# Editing a minibinder against cysteine dioxygenase

Our target was cysteine dioxygenase from Thermoactinomycetaceae.

Target sequence: MDFLQCVHHVLAKLTQPTLRELKEAISSIGCTRERILPHLTHADILPYGRNVIFRSDVMEAIVIHIPGKQETPVHDHGNSIGCAYVVEGSLINQLYVLDKENQLFCYEQNRFLKGDFFYAVKGQIHKMCNPSEERLITFHVYSPPLTAMRTYR

Starting binder: DIDEEIRRLFRELLKKYFSDQLRRLLKNYRNAEEDDPELYRRQFVKLIKAFVIKVAKKQGKDVDSVRKLLNEYFSDESNFESAAKIIEDAQ

Backbone model:
């Protein structure tokens, strides 16, 4: 089954998925390096590539390509929950919270490698960093689709 | 007393740093426990440790000593349960 057909087949069945169901969906798709590579995009306006390969009323799937030593801004996902999978490379995920004075405060940093999953709960604020010289490729699913993301300074 | 010092730091955390966003985030981690049973504990402990260290720094305390106290405090399940109740009830 073609990769995009498989993505559609698995994700179109979802209704109000939980975090675990999002992770299981990614696992069912089979996001190998070879299947993902044709869907990479490169940094242009953003310092990384971002390619939405599936979108429905329920959720969306995104391929992320972060060049060596680059990072995303600190951001949230609005009212969406999500699950991410590391296809290639290594990733530092930094988690933030706002204090009473609305100042960002990093409270956790985790390293993820090829084959690892990580969740985004509702309201989570984070930054993804590529700590190495090699490219980082991740596959993300979010439900509902991303609409009201906020970026923080 | 170790427990009393940690409780004083908790009270200062609640007074200065416990935002509505932090409260909602902890609730969202709690709601995700069915997907990952240890998620709330791990995130709660990390969040609370980070804020207690922030309080300790502002009070001029020895950060390494406070970190050791926090690690010992949270190694006990009953202490985690007590701290979680205090924070969740602090609405």
């Amino acid at each position: 089954m073609d990769f995009l057909q498989c993505v559609h087949h698995v994700l179109a069945k979802l209704t109000q998925p939980t975090l675990r169901e999002l992770k299981e969906a990614i696992s069912s798709i089979g996001c190998t390096r070879e299947r993902i590579l044709p869907h990479l995009t490169h940094a242009d306006i953003l310092p990384y590539g971002r390619n939405v390969i599936f979108r429905s009323d329920v959720m969306e799937a995104i391929v992320i390509h972060i060049p060596g030593k680059q990072e995303t801004p600190v951001h949230d996902h609005g009212n969406s929950i999500g699950c991410a999978y590391v296809v290639e490379g290594s990733l530092i995920n930094q988690l933030y919270v706002l204090d009473k004075e609305n100042q960002l405060f990093c409270y956790e940093q985790n390293r993820f490698l090829k084959g690892d999953f990580f969740y985004a709960v509702k309201g989570q604020i984070h930054k993804m960093c590529n700590p190495s010289e090699e490219r980082l490729i991740t596959f993300h699913v979010y439900s509902p689709p991303l609409t009201a993301m906020r970026t923080y300074r | 007393d170790i427990d009393e010092e940690i409780r004083r730091l908790f009270r200062e955390l609640l007074k200065k740093y416990f935002s509505d966003q932090l409260r909602r985030l902890l609730k969202n981690y709690r709601n995700a426990e069915e997907d990952d049973p240890e998620l709330y504990r791990r995130q709660f402990v990390k969040l609370i440790k980070a804020f207690v260290i922030k309080v300790a720094k502002k009070q001029g305390k020895d950060v390494d000593s406070v970190r050791k106290l926090l690690n010992e405090y949270f190694s006990d399940e009953s202490n985690f349960e007590s701290a979680a109740k205090i924070i969740e009830d602090a609405q």

Every structure and outcome here was a computer prediction, and none was measured at the bench.

## Step 1: K16E+D35Y+Q43E

K16E+D35Y+Q43E was far inferior to the starting design by the score. In the binder's third helix, D35 had hydrogen-bonded to target T18 and R20, whereas tyrosine only grazed R20. Nearby, E43 replaced a hydrogen bond to target E108 with a probably repulsive pairing of negative charges. Position 16, in the first helix, stayed marginal.

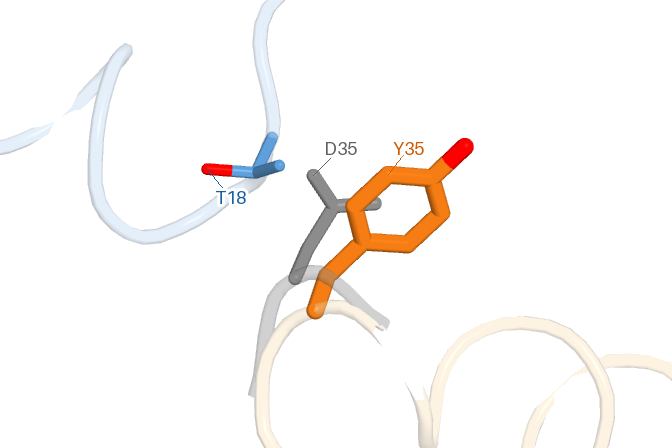
D35Y near target T18, with the old binder overlaid on the new pose, the old side chain gray, the new orange and target residues blue. Each close-up shows one of several predicted models, with close polar atoms joined by dashes; the text counts only contacts that most of the models share.

## Step 2: A32S

On its own, A32S was predicted to be harmful. This loop alanine had brushed target L19 and V121, and serine made no lasting contact. The binder shifted: its L39 and Y40 gained packing, but its S19 let go of target L98, D99 and K100, perhaps a poor exchange.

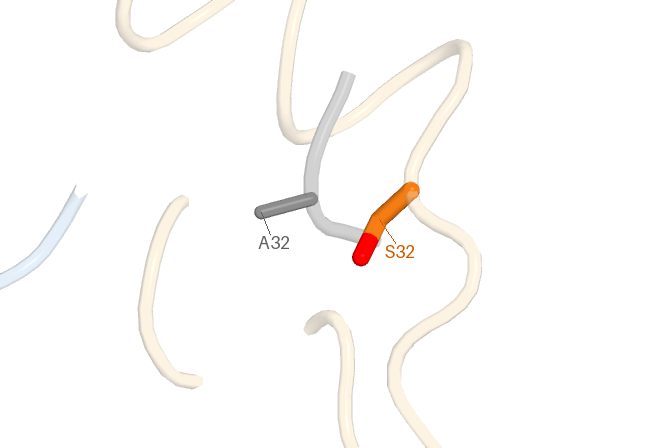
A32S, with the old binder overlaid on the new pose and no target residue close enough to draw.

## Step 3: N28V+Q43A+K46L

The prediction for N28V+Q43A+K46L was severely harmful, with no reliable placement of the binder. N28, in the second helix, had hydrogen-bonded to the backbone of target K122, while Q43 and K46 had met target E108. Hydrophobic side chains cannot make such bonds, though we could not single out one edit.

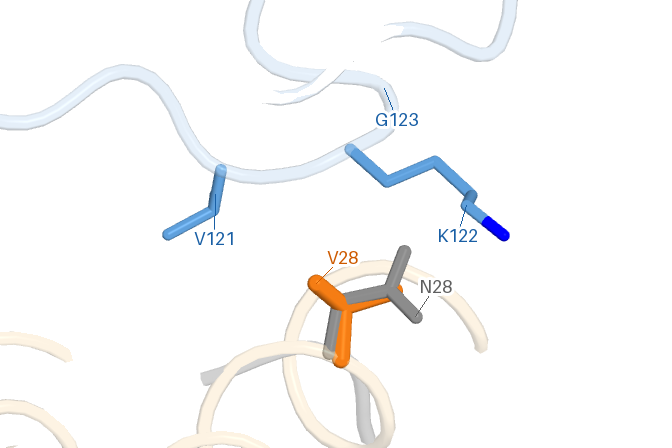
N28V beside target V121, K122 and G123.

## Step 4: E34G+D35E+Q43P

E34G+D35E+Q43P also proved far inferior by the score, leaving the pose uncertain. The binder's E34 and D35 had held target R20, and Q43 had bonded to target E108. Glycine and proline both tend to destabilize helices, so the third helix itself may have suffered.

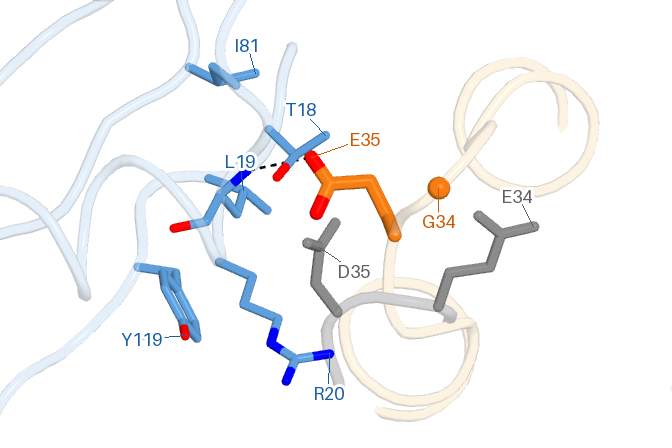
D35E and E34G with target T18, L19, R20, I81 and Y119.

## Step 5: L25I+L47I

L25I+L47I was predicted to be helpful and became the best design so far. In the second helix, position 25 stopped packing against target Y107, while I47 in the third kept leucine's contacts with target V97 and Y107. The binder shifted, bringing its L39 onto target Y119 and V121, and its Y40 onto V121. Isoleucine branches closer to the backbone, which may have encouraged this seating.

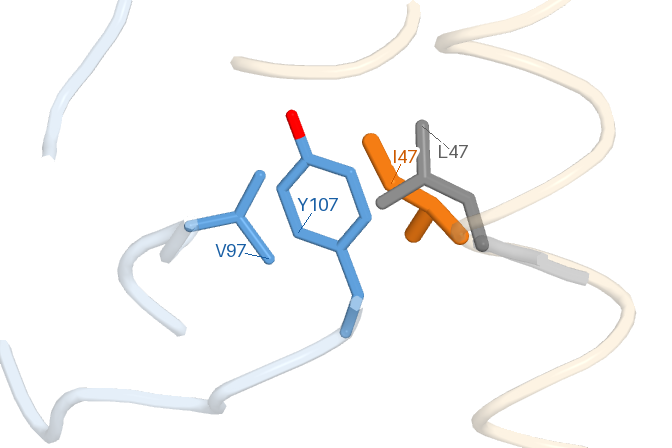
L47I beside target V97 and Y107.

## Step 6: K16F+F18N

Against that design, K16F+F18N was far inferior by the score. The binder's loop residue F18 had lain across target V97, L98, D99 and F105, and the small, polar asparagine scarcely reached this patch. Position 16 only grazed target K100 either way, so the lost ring was the likelier cause.

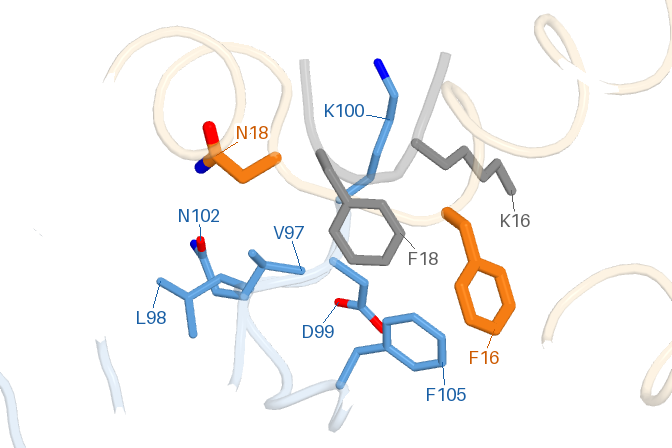
F18N and K16F with target V97, L98, D99, K100, N102 and F105.

## Step 7: F18H

F18H alone was predicted to be very harmful. Histidine, a smaller and more polar ring, left the same patch and merely brushed target K100. A new salt bridge from binder K54 to target D99 did not compensate. The patch seemed to need hydrophobic cover.

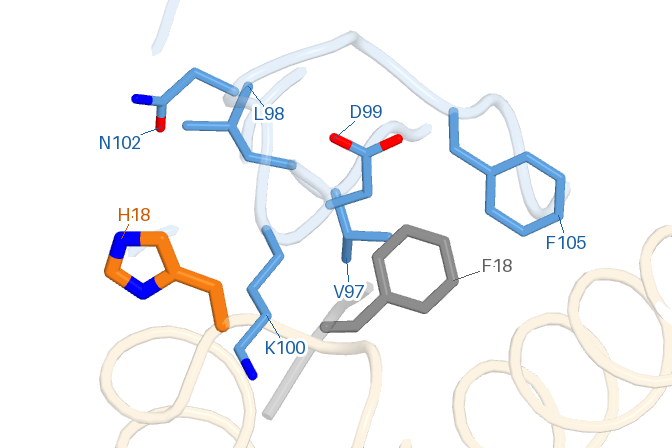
F18H with target V97, L98, D99, K100, N102 and F105.

## Step 8: Q21V

Q21V came out as harmless, with essentially no change, and was not kept. From the second helix, valine rested against target V97 as glutamine had, suggesting that this contact did not need an amide.

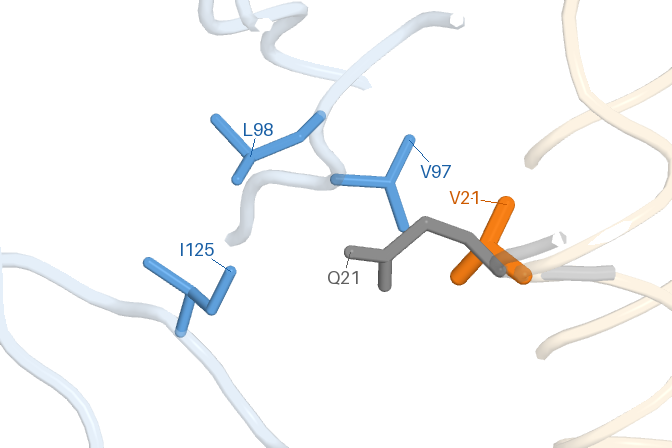
Q21V near target V97, L98 and I125.

## Step 9: Y17A+F18Y+Y40R

By the score, Y17A+F18Y+Y40R was far inferior. In the binder's loop, Y17 had touched target D99 and K100, and F18 had covered the V97 and F105 patch. In the third helix, Y40 had met target V121 and K122. The pose moved and none of the replacements held a contact, so we could not divide the blame.

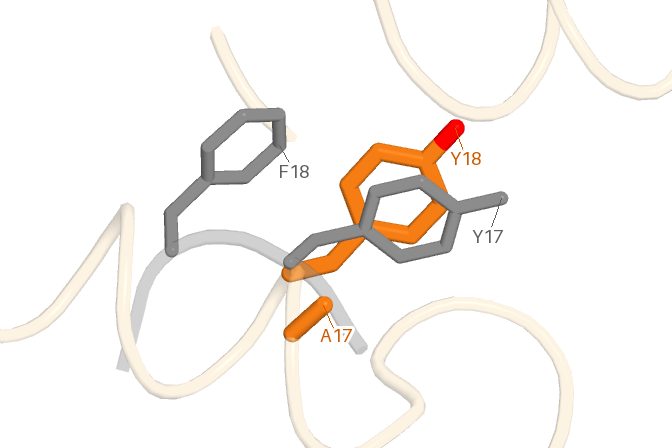
F18Y and Y17A, with the old binder overlaid on the new pose and no target residue near enough to draw.

## Step 10: Q21L+K54I

Q21L+K54I was predicted to be strongly harmful, and no dependable pose emerged. Binder Q21 had packed against target V97, and K54, in the third helix, against target F105. Valine's tolerance at 21 cast some suspicion on K54I, but leucine is larger and might also have fitted poorly.

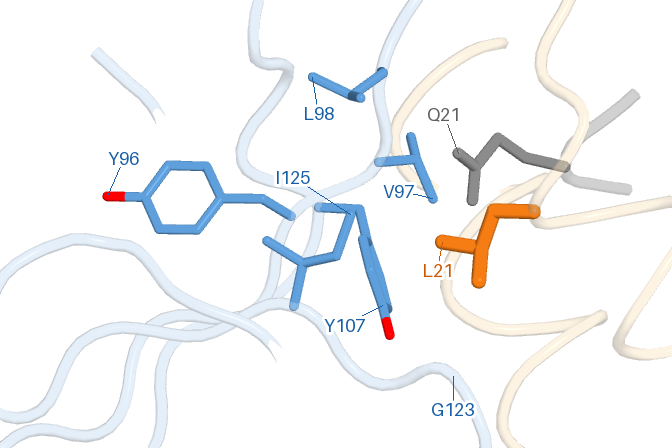
Q21L, overlaid on the earlier design's pose, with target Y96, V97, L98, Y107, G123 and I125.

## Step 11: P37A

P37A was superior by the score and was carried forward. Neither residue made a lasting target contact, but binder D35 gained a salt bridge to target R20, and binder D36 and Q21 gained packing on target T18 and L98, respectively. Removing proline's rigid ring may have let the start of the third helix settle differently.

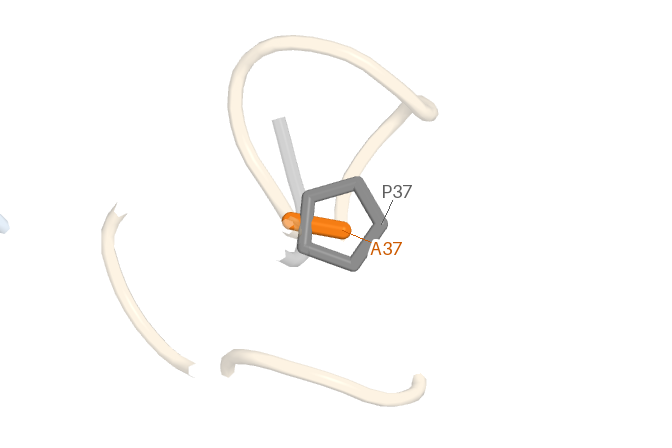
P37A, with no target residue close enough to draw.

## Step 12: K15G+Y40F

K15G+Y40F was predicted to be harmful relative to the best design so far. In the first helix, glycine lost the backbone hydrogen bond that K15 had made to target K100. F40 still packed on target V121 but, lacking tyrosine's hydroxyl, no longer bonded to the backbone of K122. Either loss could have mattered.

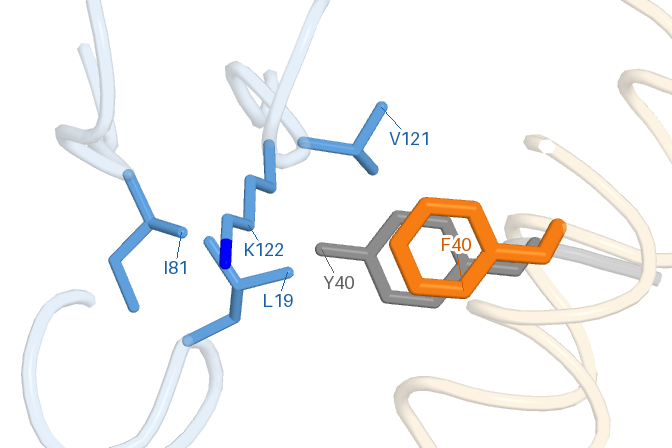
Y40F with target L19, I81, V121 and K122.

## Step 13: Y17F+F18D+A32S

Y17F+F18D+A32S turned out superior by the score, and all three edits were kept. D18 left the patch formed by target V97, L98, D99 and F105, but its loop neighbor F17 took over those very contacts. Binder K16 also gained a salt bridge to target D99, while S32 made no lasting contact. We could infer that the patch needed a phenyl ring, which either loop position could supply, although no edit was isolated here.

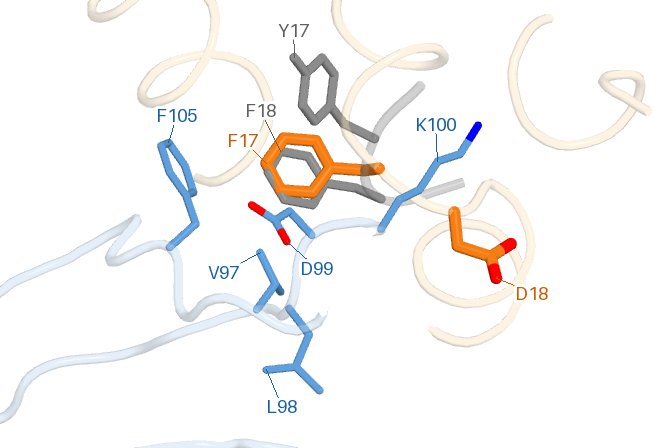
Y17F and F18D with target V97, L98, D99, K100 and F105.

## Step 14: Q21P+K46S

The pair Q21P+K46S was predicted to be harmless, but no better, and was set aside. Proline lost glutamine's hydrogen bond to target L98 and only skimmed V97. Serine, where lysine had packed on target Y107 and E108, hydrogen-bonded to both. The changes may have offset each other.

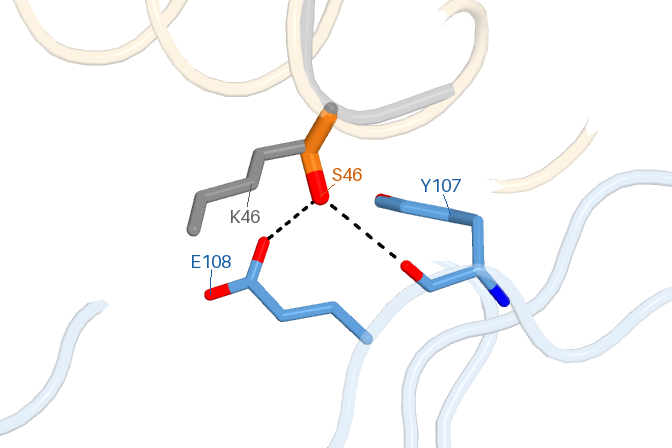
K46S beside target Y107 and E108.

## Step 15: K16Q

K16Q left the score about level and was not adopted. Glutamine gave up the salt bridge to target D99 but kept the backbone-to-backbone hydrogen bond with target K100. The positive charge therefore appeared dispensable.

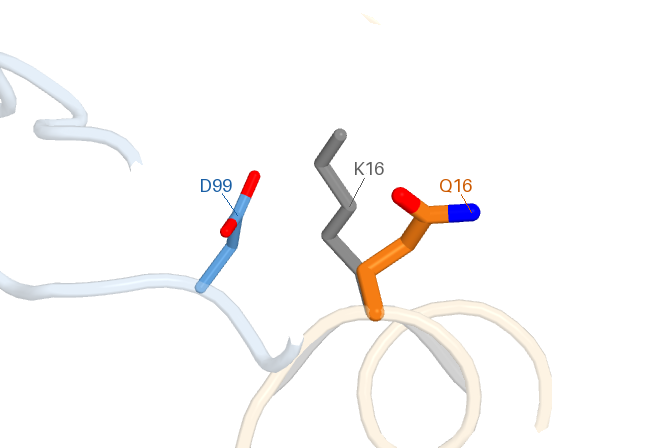
K16Q beside target D99.

## Step 16: L39D+K54I

L39D+K54I was predicted to be very harmful. In the third helix, L39 had packed against target L19, Y119 and V121. Aspartate gained a salt bridge to target R20 but lost V121 and put a charge against a hydrophobic surface, a plausible cost. I54 still touched target F105, yet both variants carrying it fared badly, so it remained a suspect.

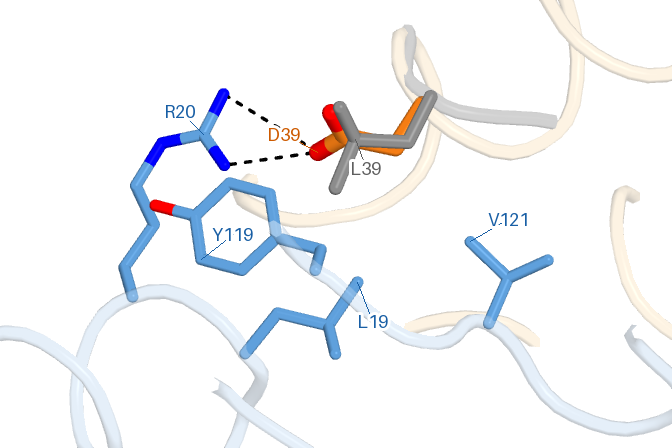
L39D with target L19, R20, Y119 and V121.

## The resulting design

The overall best came from step 13 and carried Y17F+F18D+L25I+A32S+P37A+L47I. It was far superior to the start by the score, with a confidently predicted interface.

Final binder: DIDEEIRRLFRELLKKFDSDQLRRILKNYRNSEEDDAELYRRQFVKIIKAFVIKVAKKQGKDVDSVRKLLNEYFSDESNFESAAKIIEDAQ

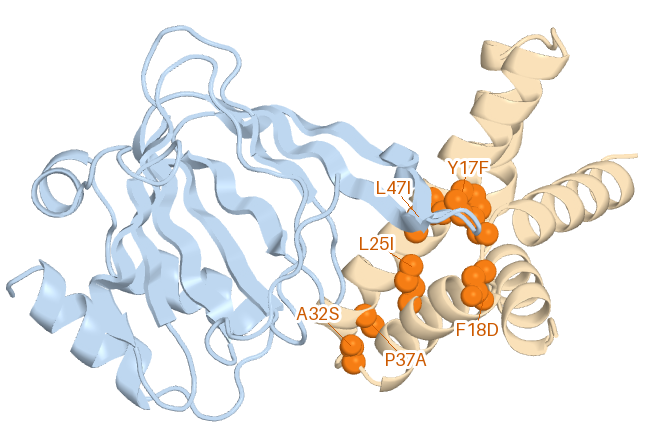
The final complex, with the target pale blue, the binder pale orange and side chains that differ from the start as orange spheres.

## What this target wanted

The predictions favored hydrophobic cover in two places. Around target V97, F105 and Y107, that meant a phenylalanine in the binder's loop, at 17 in the final design, supported by I47, A50, F51 and K54. Around target L19, Y119 and V121, it meant a nonpolar L39 and an aromatic Y40, whose hydroxyl could also reach the backbone of target K122.

At the edges, they favored polar partners: binder D35 and D36 at target T18 through R20, binder R42 and Q43 at target E108 and Y107, and backbone hydrogen bonds to target K100. Alanine was preferred to proline at binder position 37, while 16, 21 and 46 tolerated some substitutions.

Above all, the predictions argued against removing the loop phenylalanine without another to take its place. With less certainty, since these edits came in groups, they also disfavored a negative charge at 39 or 43, isoleucine at 54, and helix-breaking residues at 34 and 43.